Tuning a minibinder against a zebra mussel lectin domain

The most distinctive residue at this site was a loop tryptophan, with histidines, other aromatics and several acidic side chains for company. It belonged to the target, a jacalin-type lectin domain-containing protein from Dreissena polymorpha, which was paired with a helical minibinder of 71 residues. Nothing here was measured in a lab, and all structures and binding effects are computational predictions.

Target sequence: MISGAGTLYGNNPIHHGLVHFNTTGQNKSMIITGVKLSCGEHLMAIQMQYNNTWGEKYGLCAPDCVYPVTHVDTNEFDSTEWFNRADVSVIDGFPWALTLHTNKRHLPTCGVHSNEPNSARGASLVGIAGYSGCWLDRLQFIWS

Starting binder: MVEEVKKYLKEKFGNFSPEKERFLERLIKFAFKKGMPKDEFLSLAEEALKESSSIPYLAEFILYEIKKKAQ

Structure prediction before any mutation:
Amino acid sequence: MISGAGTLYGNNPIHHGLVHFNTTGQNKSMIITGVKLSCGEHLMAIQMQYNNTWGEKYGLCAPDCVYPVTHVDTNEFDSTEWFNRADVSVIDGFPWALTLHTNKRHLPTCGVHSNEPNSARGASLVGIAGYSGCWLDRLQFIWS
Amino acid sequence: MVEEVKKYLKEKFGNFSPEKERFLERLIKFAFKKGMPKDEFLSLAEEALKESSSIPYLAEFILYEIKKKAQ
Repeated sequence: MISGAGTLYGNNPIHHGLVHFNTTGQNKSMIITGVKLSCGEHLMAIQMQYNNTWGEKYGLCAPDCVYPVTHVDTNEFDSTEWFNRADVSVIDGFPWALTLHTNKRHLPTCGVHSNEPNSARGASLVGIAGYSGCWLDRLQFIWS
Repeated sequence: MVEEVKKYLKEKFGNFSPEKERFLERLIKFAFKKGMPKDEFLSLAEEALKESSSIPYLAEFILYEIKKKAQ
């Protein structure tokens, strides 16, 4: 169980075209109330909702990415539900599969997990950080 | 032209799995459709593949350059 910044998933180099993000610096007094995942064969983008307001989307920075998005999973919840676990598979060096868990349920998997996904656990998710381009190159969960 | 580029990259960086080869083929076709010259593609591919053996990493590198030129 982790408090603070967890593992930074992904192991490809960070090239100058990627955008760094960290949602915690923008939302100190806010709580996560939802998540939106752009999915297909791989996790392509993530967007967090703070205090019922959607934040910036990370990923899909270009209209013609090679991997298509086949669906978007939107999940919203009230103050009795919070994220406490994330299962990530690093595939071809990218965090391309993700299953988020709350204290009540697991959300649908985005992407396709490898045989041994990496699990990160914390008391409550307060933010995400990483690097993004056409998809997420690096992804890190930040726990309270 | 696609086969010529694939052959060059295989000679320089080694064989790719069939899945990676199909992906590379799609990437090459897309880049040429967007007007990227062959020599520019090869130069960018050499730069990217020195940093990572991941074909998707190469793809993101190429897609960034295409996006940059469209602006």

Each design was made from the best binder so far, which I call the parent sequence. Mutations always refer to the binder.

The first design was E60M, in helix 4. The glutamate had hydrogen-bonded to the backbone of target C134 and rested against W135, close to the like charge of target D137. The prediction was strongly unfavorable, and the binder could no longer be placed reliably on the target. Any relief from charge repulsion was presumably outweighed by losing the polar tip.

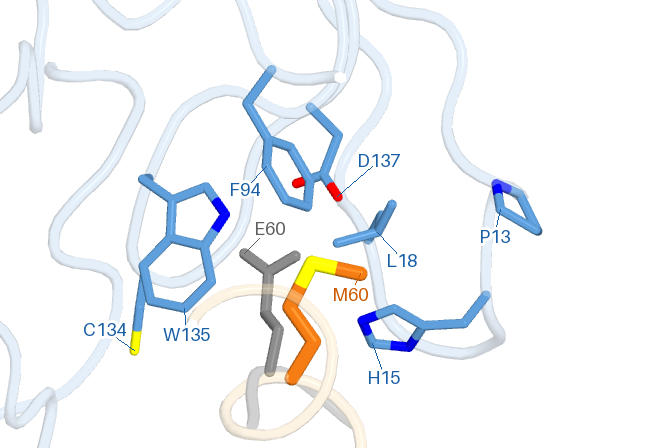
E60M, with the old side chain in gray, the new one in orange, and target residues including C134, W135 and D137 in blue. The close-ups each come from a single predicted structure, whose polar contacts are dashed; only those that persist from model to model count as bonds in the text.

S54Y changed the loop leading into helix 4, where serine had hydrogen-bonded to the backbone of target D92. It seemed to hurt predicted binding badly. No dependable complex emerged, but a tyrosine hydroxyl sits much farther from the main chain and probably could not make the same short link.

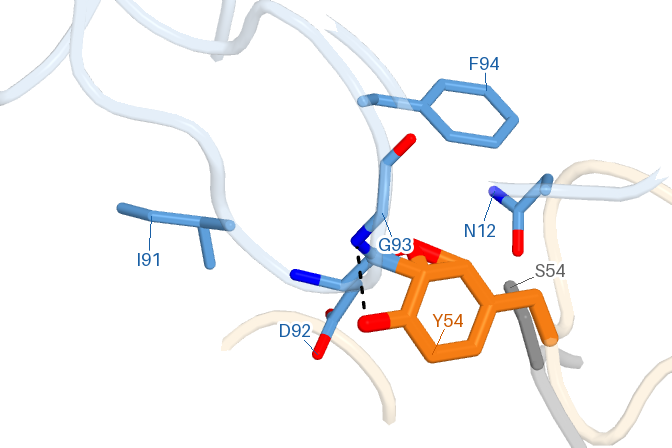
S54Y beside target N12, D92 and F94.

Y57M replaced a helix 4 ring that had lain against target N12 and P13. This binder was predicted to underperform the parent sequence by a wide margin. Its position was too uncertain to read contacts from. My guess is that a flexible chain substituted poorly for a flat ring, since aromatics stack well on proline.

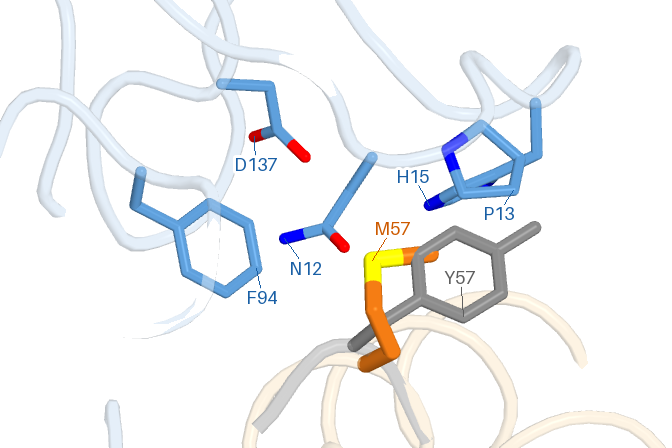
Y57M with target N12, P13 and H15.

S54D put an acid in place of the serine bonded to the target's D92 backbone. Modelled binding was far weaker than in the parent sequence, with no trustworthy bound arrangement. A charged aspartate side chain cannot donate a hydrogen bond, and it may also have repelled target D92.

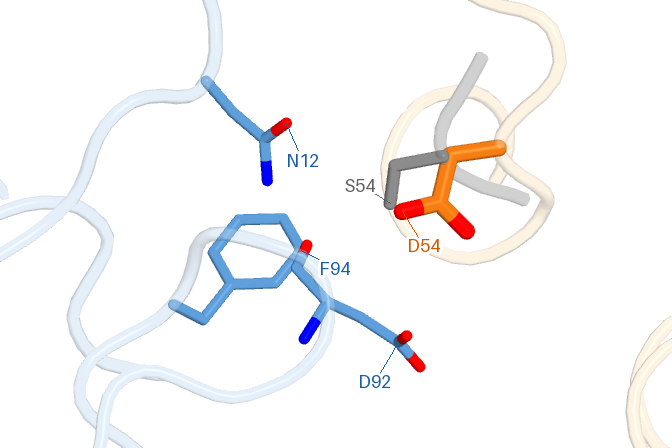
S54D near target N12, D92 and F94.

S54M traded the same serine, and its link to target D92, for a flexible nonpolar chain. Carrying it, the design was expected to be a weaker binder than the parent sequence. The drop was smaller than with tyrosine or aspartate, though placement was again unresolved. Together, the three substitutions suggested a need for a small hydrogen-bond donor here.

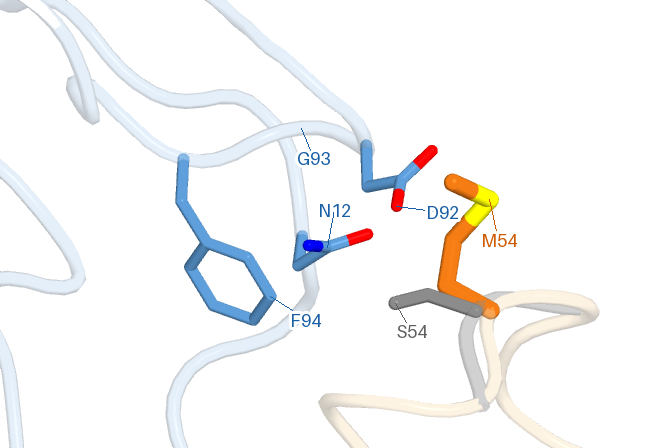
S54M alongside target N12, D92, G93 and F94.

E60S shortened the side chain that had reached target C134 and W135, and removed its charge. This hindered predicted binding, although less than methionine had. There was no reliable complex to inspect. Serine was likely too short to span the gap, so polarity alone seemed insufficient.

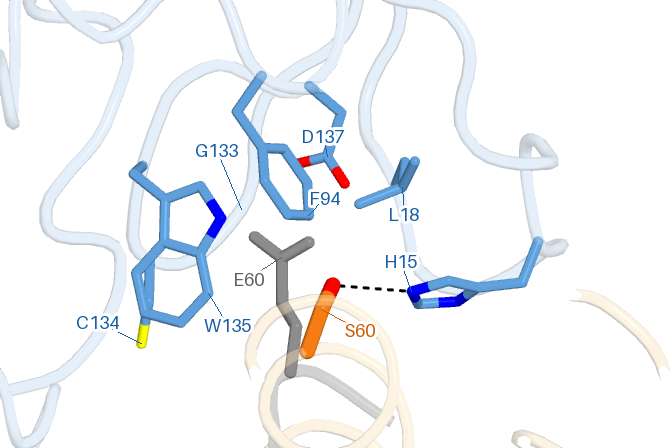
E60S among target H15, C134, W135 and D137.

K67R sat near the end of helix 4, where lysine had hydrogen-bonded to the backbone of target C61. The computed effect was favorable, and K67R joined the parent sequence. Arginine lay against target C61 and A62 without that hydrogen bond, so its broad guanidinium group may simply have covered the loop better. Elsewhere, binder A59 met target W135, while binder E60 touched target H15 and switched its hydrogen bond from C134 to W135.

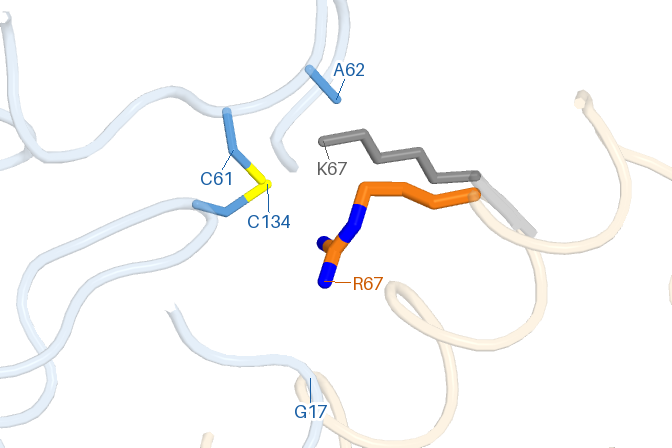
K67R with target G17, C61, A62 and C134.

Y57F/F61R altered two helix 4 aromatics, the first resting on target N12 and P13 and the second on target H15. The pair seemed not to matter for predicted binding and was not kept. Both new residues retained those partners, while binder E60 left target H15, touched D137 and moved its hydrogen bond back to the C134 backbone. Unless opposing effects cancelled, the hydroxyl at 57 was dispensable and arginine could stand in for the ring at 61.

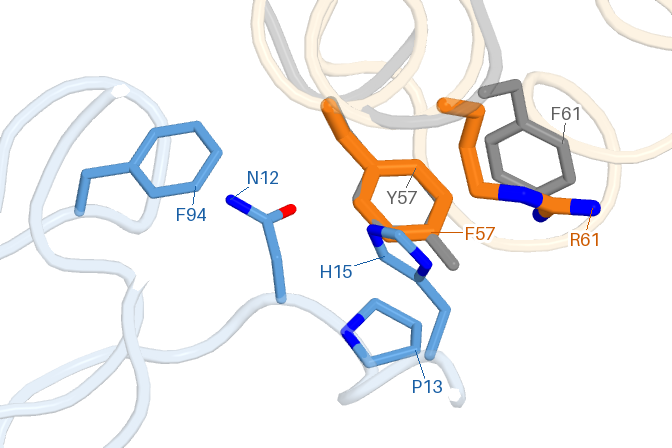
Y57F/F61R facing target N12, P13, H15 and F94.

F23Y added a hydroxyl to a helix 2 ring in contact with target V66 and Y67. The design underperformed the parent sequence in the prediction. Tyrosine kept Y67 but lost V66, and binder P56 came away from target W96. The hydroxyl found no hydrogen-bond partner and may have been awkward to accommodate on a rigid ring, though the contacts did not settle the cause.

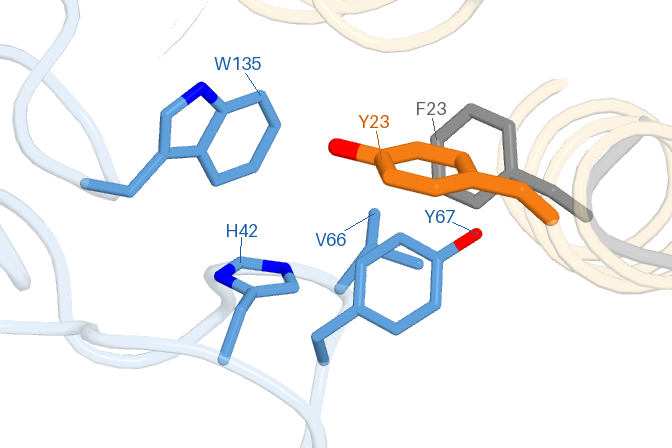
F23Y beside target H42, V66, Y67 and W135.

L27F enlarged a helix 2 residue that had only grazed target V66. Computed binding was about as strong as in the parent sequence, so leucine stayed. Phenylalanine made fuller contact with V66, but binder P56, A59 and E60 lost their contacts with target D92, W135 and H15, respectively. The local gain may have been offset along helix 4.

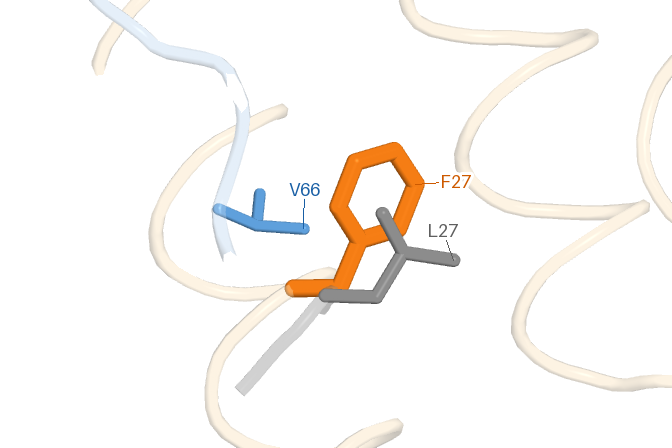
L27F next to target V66.

Y64R replaced the helix 4 tyrosine that had covered target H15, H16 and G17. With arginine there, the design was predicted to be a much weaker binder than the parent sequence. No well-defined docking remained. That stretch of loop probably preferred a broad aromatic face to a flexible cation.

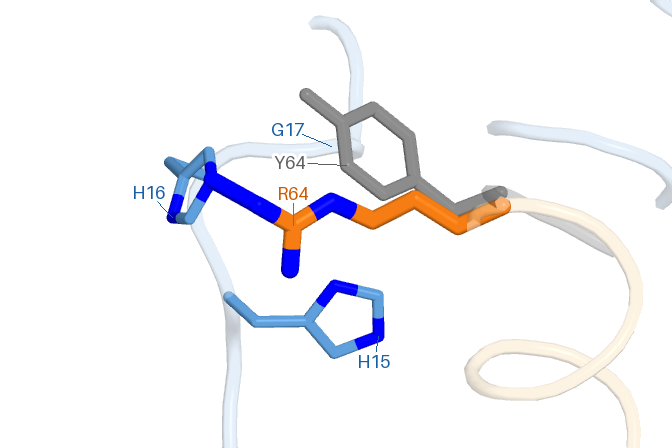
Y64R with target H15, H16 and G17.

E60F put a ring where glutamate had touched target H15 and hydrogen-bonded to W135, near D137. It severely hindered modelled binding and left the binder's placement uncertain. Like methionine, phenylalanine could not replace the polar contact, which suggested that this spot was no simple hydrophobic pocket despite its aromatic surroundings.

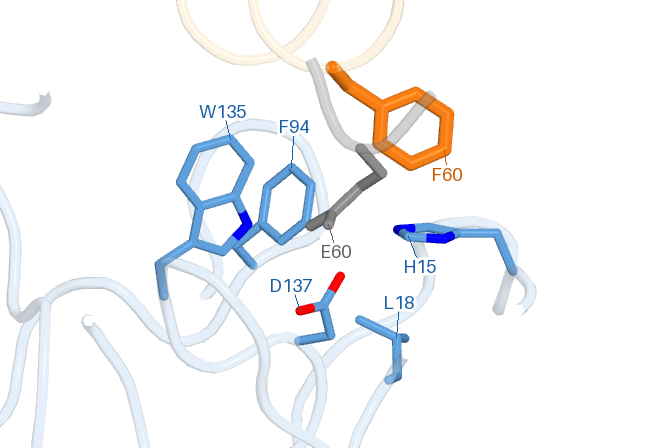
E60F amid target H15, L18, F94, W135 and D137.

F30L/F61L trimmed two rings, one in helix 2 against target D64 and one in helix 4 against target H15. The combination was predicted to be unfavorable. Both leucines kept those partners, but binder E60 lost its contact with target H15 and its hydrogen bond to W135. Smaller side chains may have supported the interface less well, although neither mutation could be blamed individually.

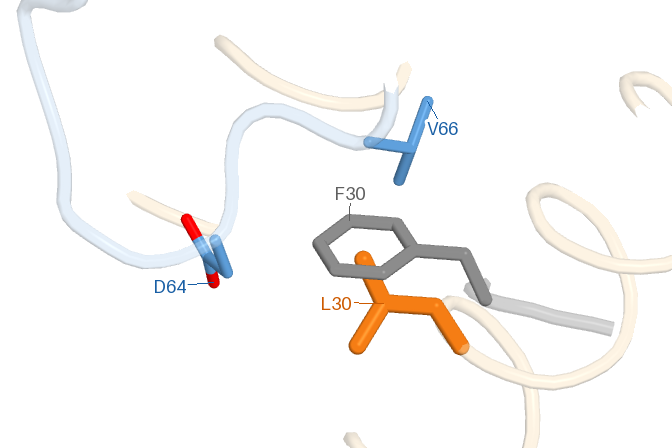
The F30L mutation with target D64 and V66.

E19L/K20Q changed adjacent helix 2 residues. The glutamate had sat close to another acid, target E41, and the lysine had only brushed target D92. The pair seemed to help predicted binding greatly, and both joined K67R in the parent sequence. Binder L19 settled against target W96, and Q20 both touched and hydrogen-bonded to target D92. Binder F23 exchanged target V66 for E41 and H42, and its backbone gained a hydrogen bond to Y67. Less repulsion, new hydrophobic contact and the added hydrogen bonds could all have contributed, but the two mutations were not tested separately.

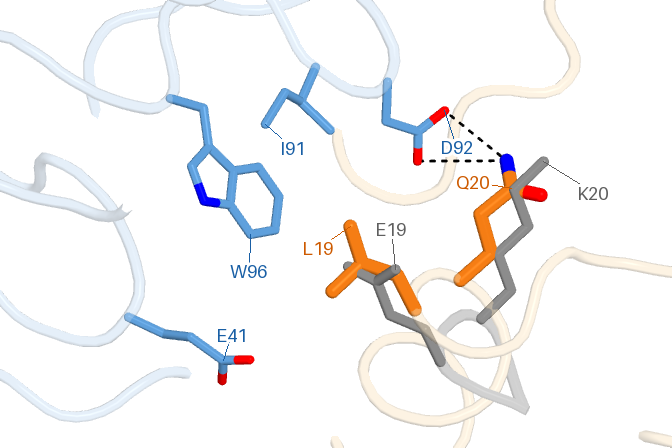
E19L/K20Q near target E41, I91, D92 and W96.

Q20G/F61W removed the side chain bonded to target D92 and enlarged the ring on target H15. Its computed performance fell far below that of the parent sequence. Glycine scarcely reached D92, tryptophan stayed on H15, and binder F23 lost its contacts with target E41 and H42 along with its backbone bond to Y67. Glycine may have both cost an anchor and loosened helix 2, though the bulk of tryptophan could also have mattered.

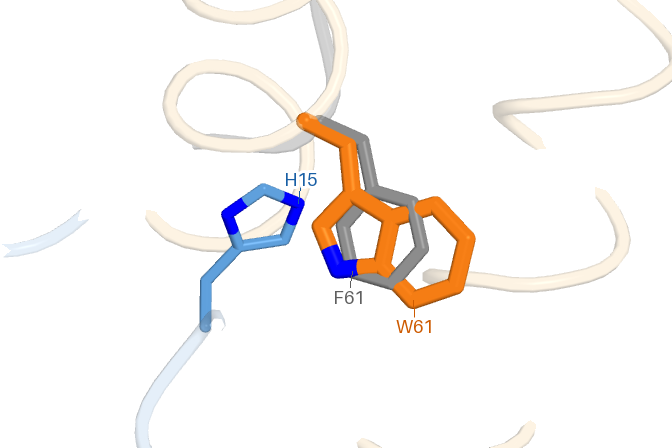
The F61W mutation beside target H15.

F23R replaced a ring that now touched target E41, H42, Y67 and W96. In this variant, predicted binding was stronger than in the parent sequence, and the mutation was carried forward. Arginine formed a salt bridge with E41 and a hydrogen bond to H42, while preserving the packing on Y67 and W96 and the backbone bond to Y67. Binder R26 also gained a hydrogen bond to the target's V66 backbone. Arginine apparently supplied enough surface for the aromatics plus a charge that neither phenylalanine nor tyrosine could offer.

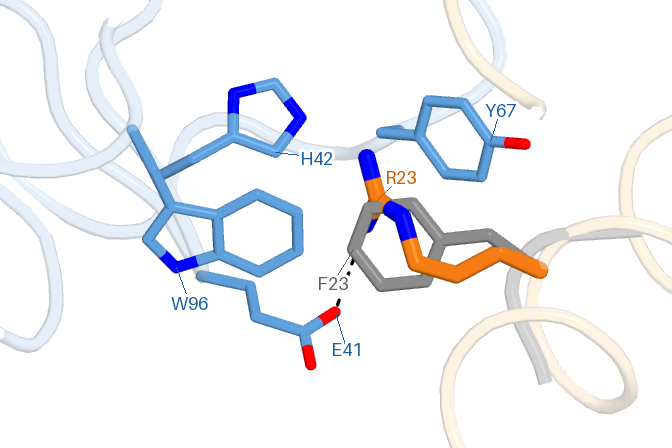
F23R with target E41, H42, Y67 and W96.

E60Q/F61D moved a negative charge one place along helix 4. Binder E60 had contacted target H15, L18 and D137 and hydrogen-bonded to W135, while binder F61 had leaned on H15. Carrying both mutations, the design was expected to bind far more weakly than the parent sequence. Q60 hydrogen-bonded to target D137 instead of W135, and binder D61 hydrogen-bonded to target H15. In helix 2, R23 gained a salt bridge with target D92, but L19 lost target W96 and Q20 lost D92. The new polar links apparently did not repay those losses, and the share of each mutation remained unknown.

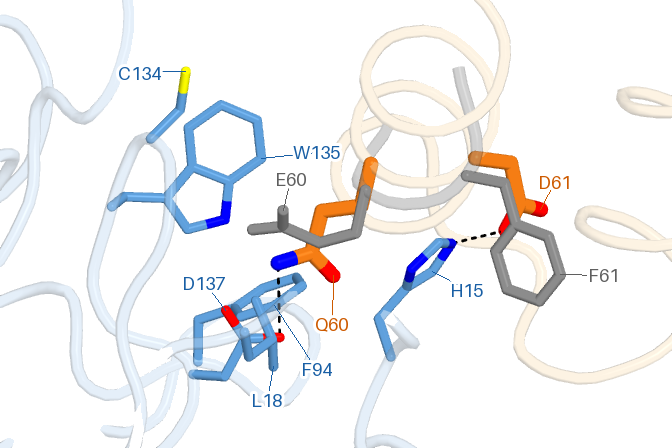
E60Q/F61D among target H15, F94, W135 and D137.

The best design overall was E19L/K20Q/F23R/K67R, predicted to bind far better than the starting binder.

Final sequence: MVEEVKKYLKEKFGNFSPLQERRLERLIKFAFKKGMPKDEFLSLAEEALKESSSIPYLAEFILYEIRKKAQ

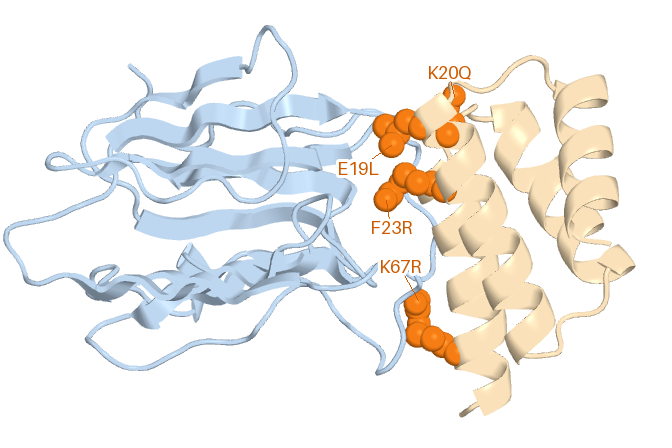
The whole final complex, with the target in pale blue, the binder in pale orange and side chains that differ from the start as orange spheres.

On binder helix 2, the predictions favored side chains that complemented the target's mix of acids and aromatics. That meant leucine at 19 against W96 together with glutamine at 20 bonding to D92, and arginine at 23 to engage E41 and H42 while covering Y67. Binder R22 and K34 added modelled salt bridges to target E41 and D64, though neither was varied.

In the binder's loop and helix 4, the predictions favored a small hydrogen-bonding serine at 54, a ring at 57 over target P13, glutamate at 60 reaching target W135, tyrosine at 64 along target H15 to G17, and arginine at 67 against target C61 and A62. Phenylalanine at 61 suited target H15, and arginine was tolerated there alongside Y57F. They argued against larger or acidic residues at 54, nonpolar or short ones at 60, tyrosine at 23, and giving up the rings at 57 or 64, as well as the pairs F30L/F61L, Q20G/F61W and E60Q/F61D. A nearby like charge was not enough reason to mutate a residue, since every design that replaced binder E60 had weaker predicted binding, even though that glutamate sat beside target D137.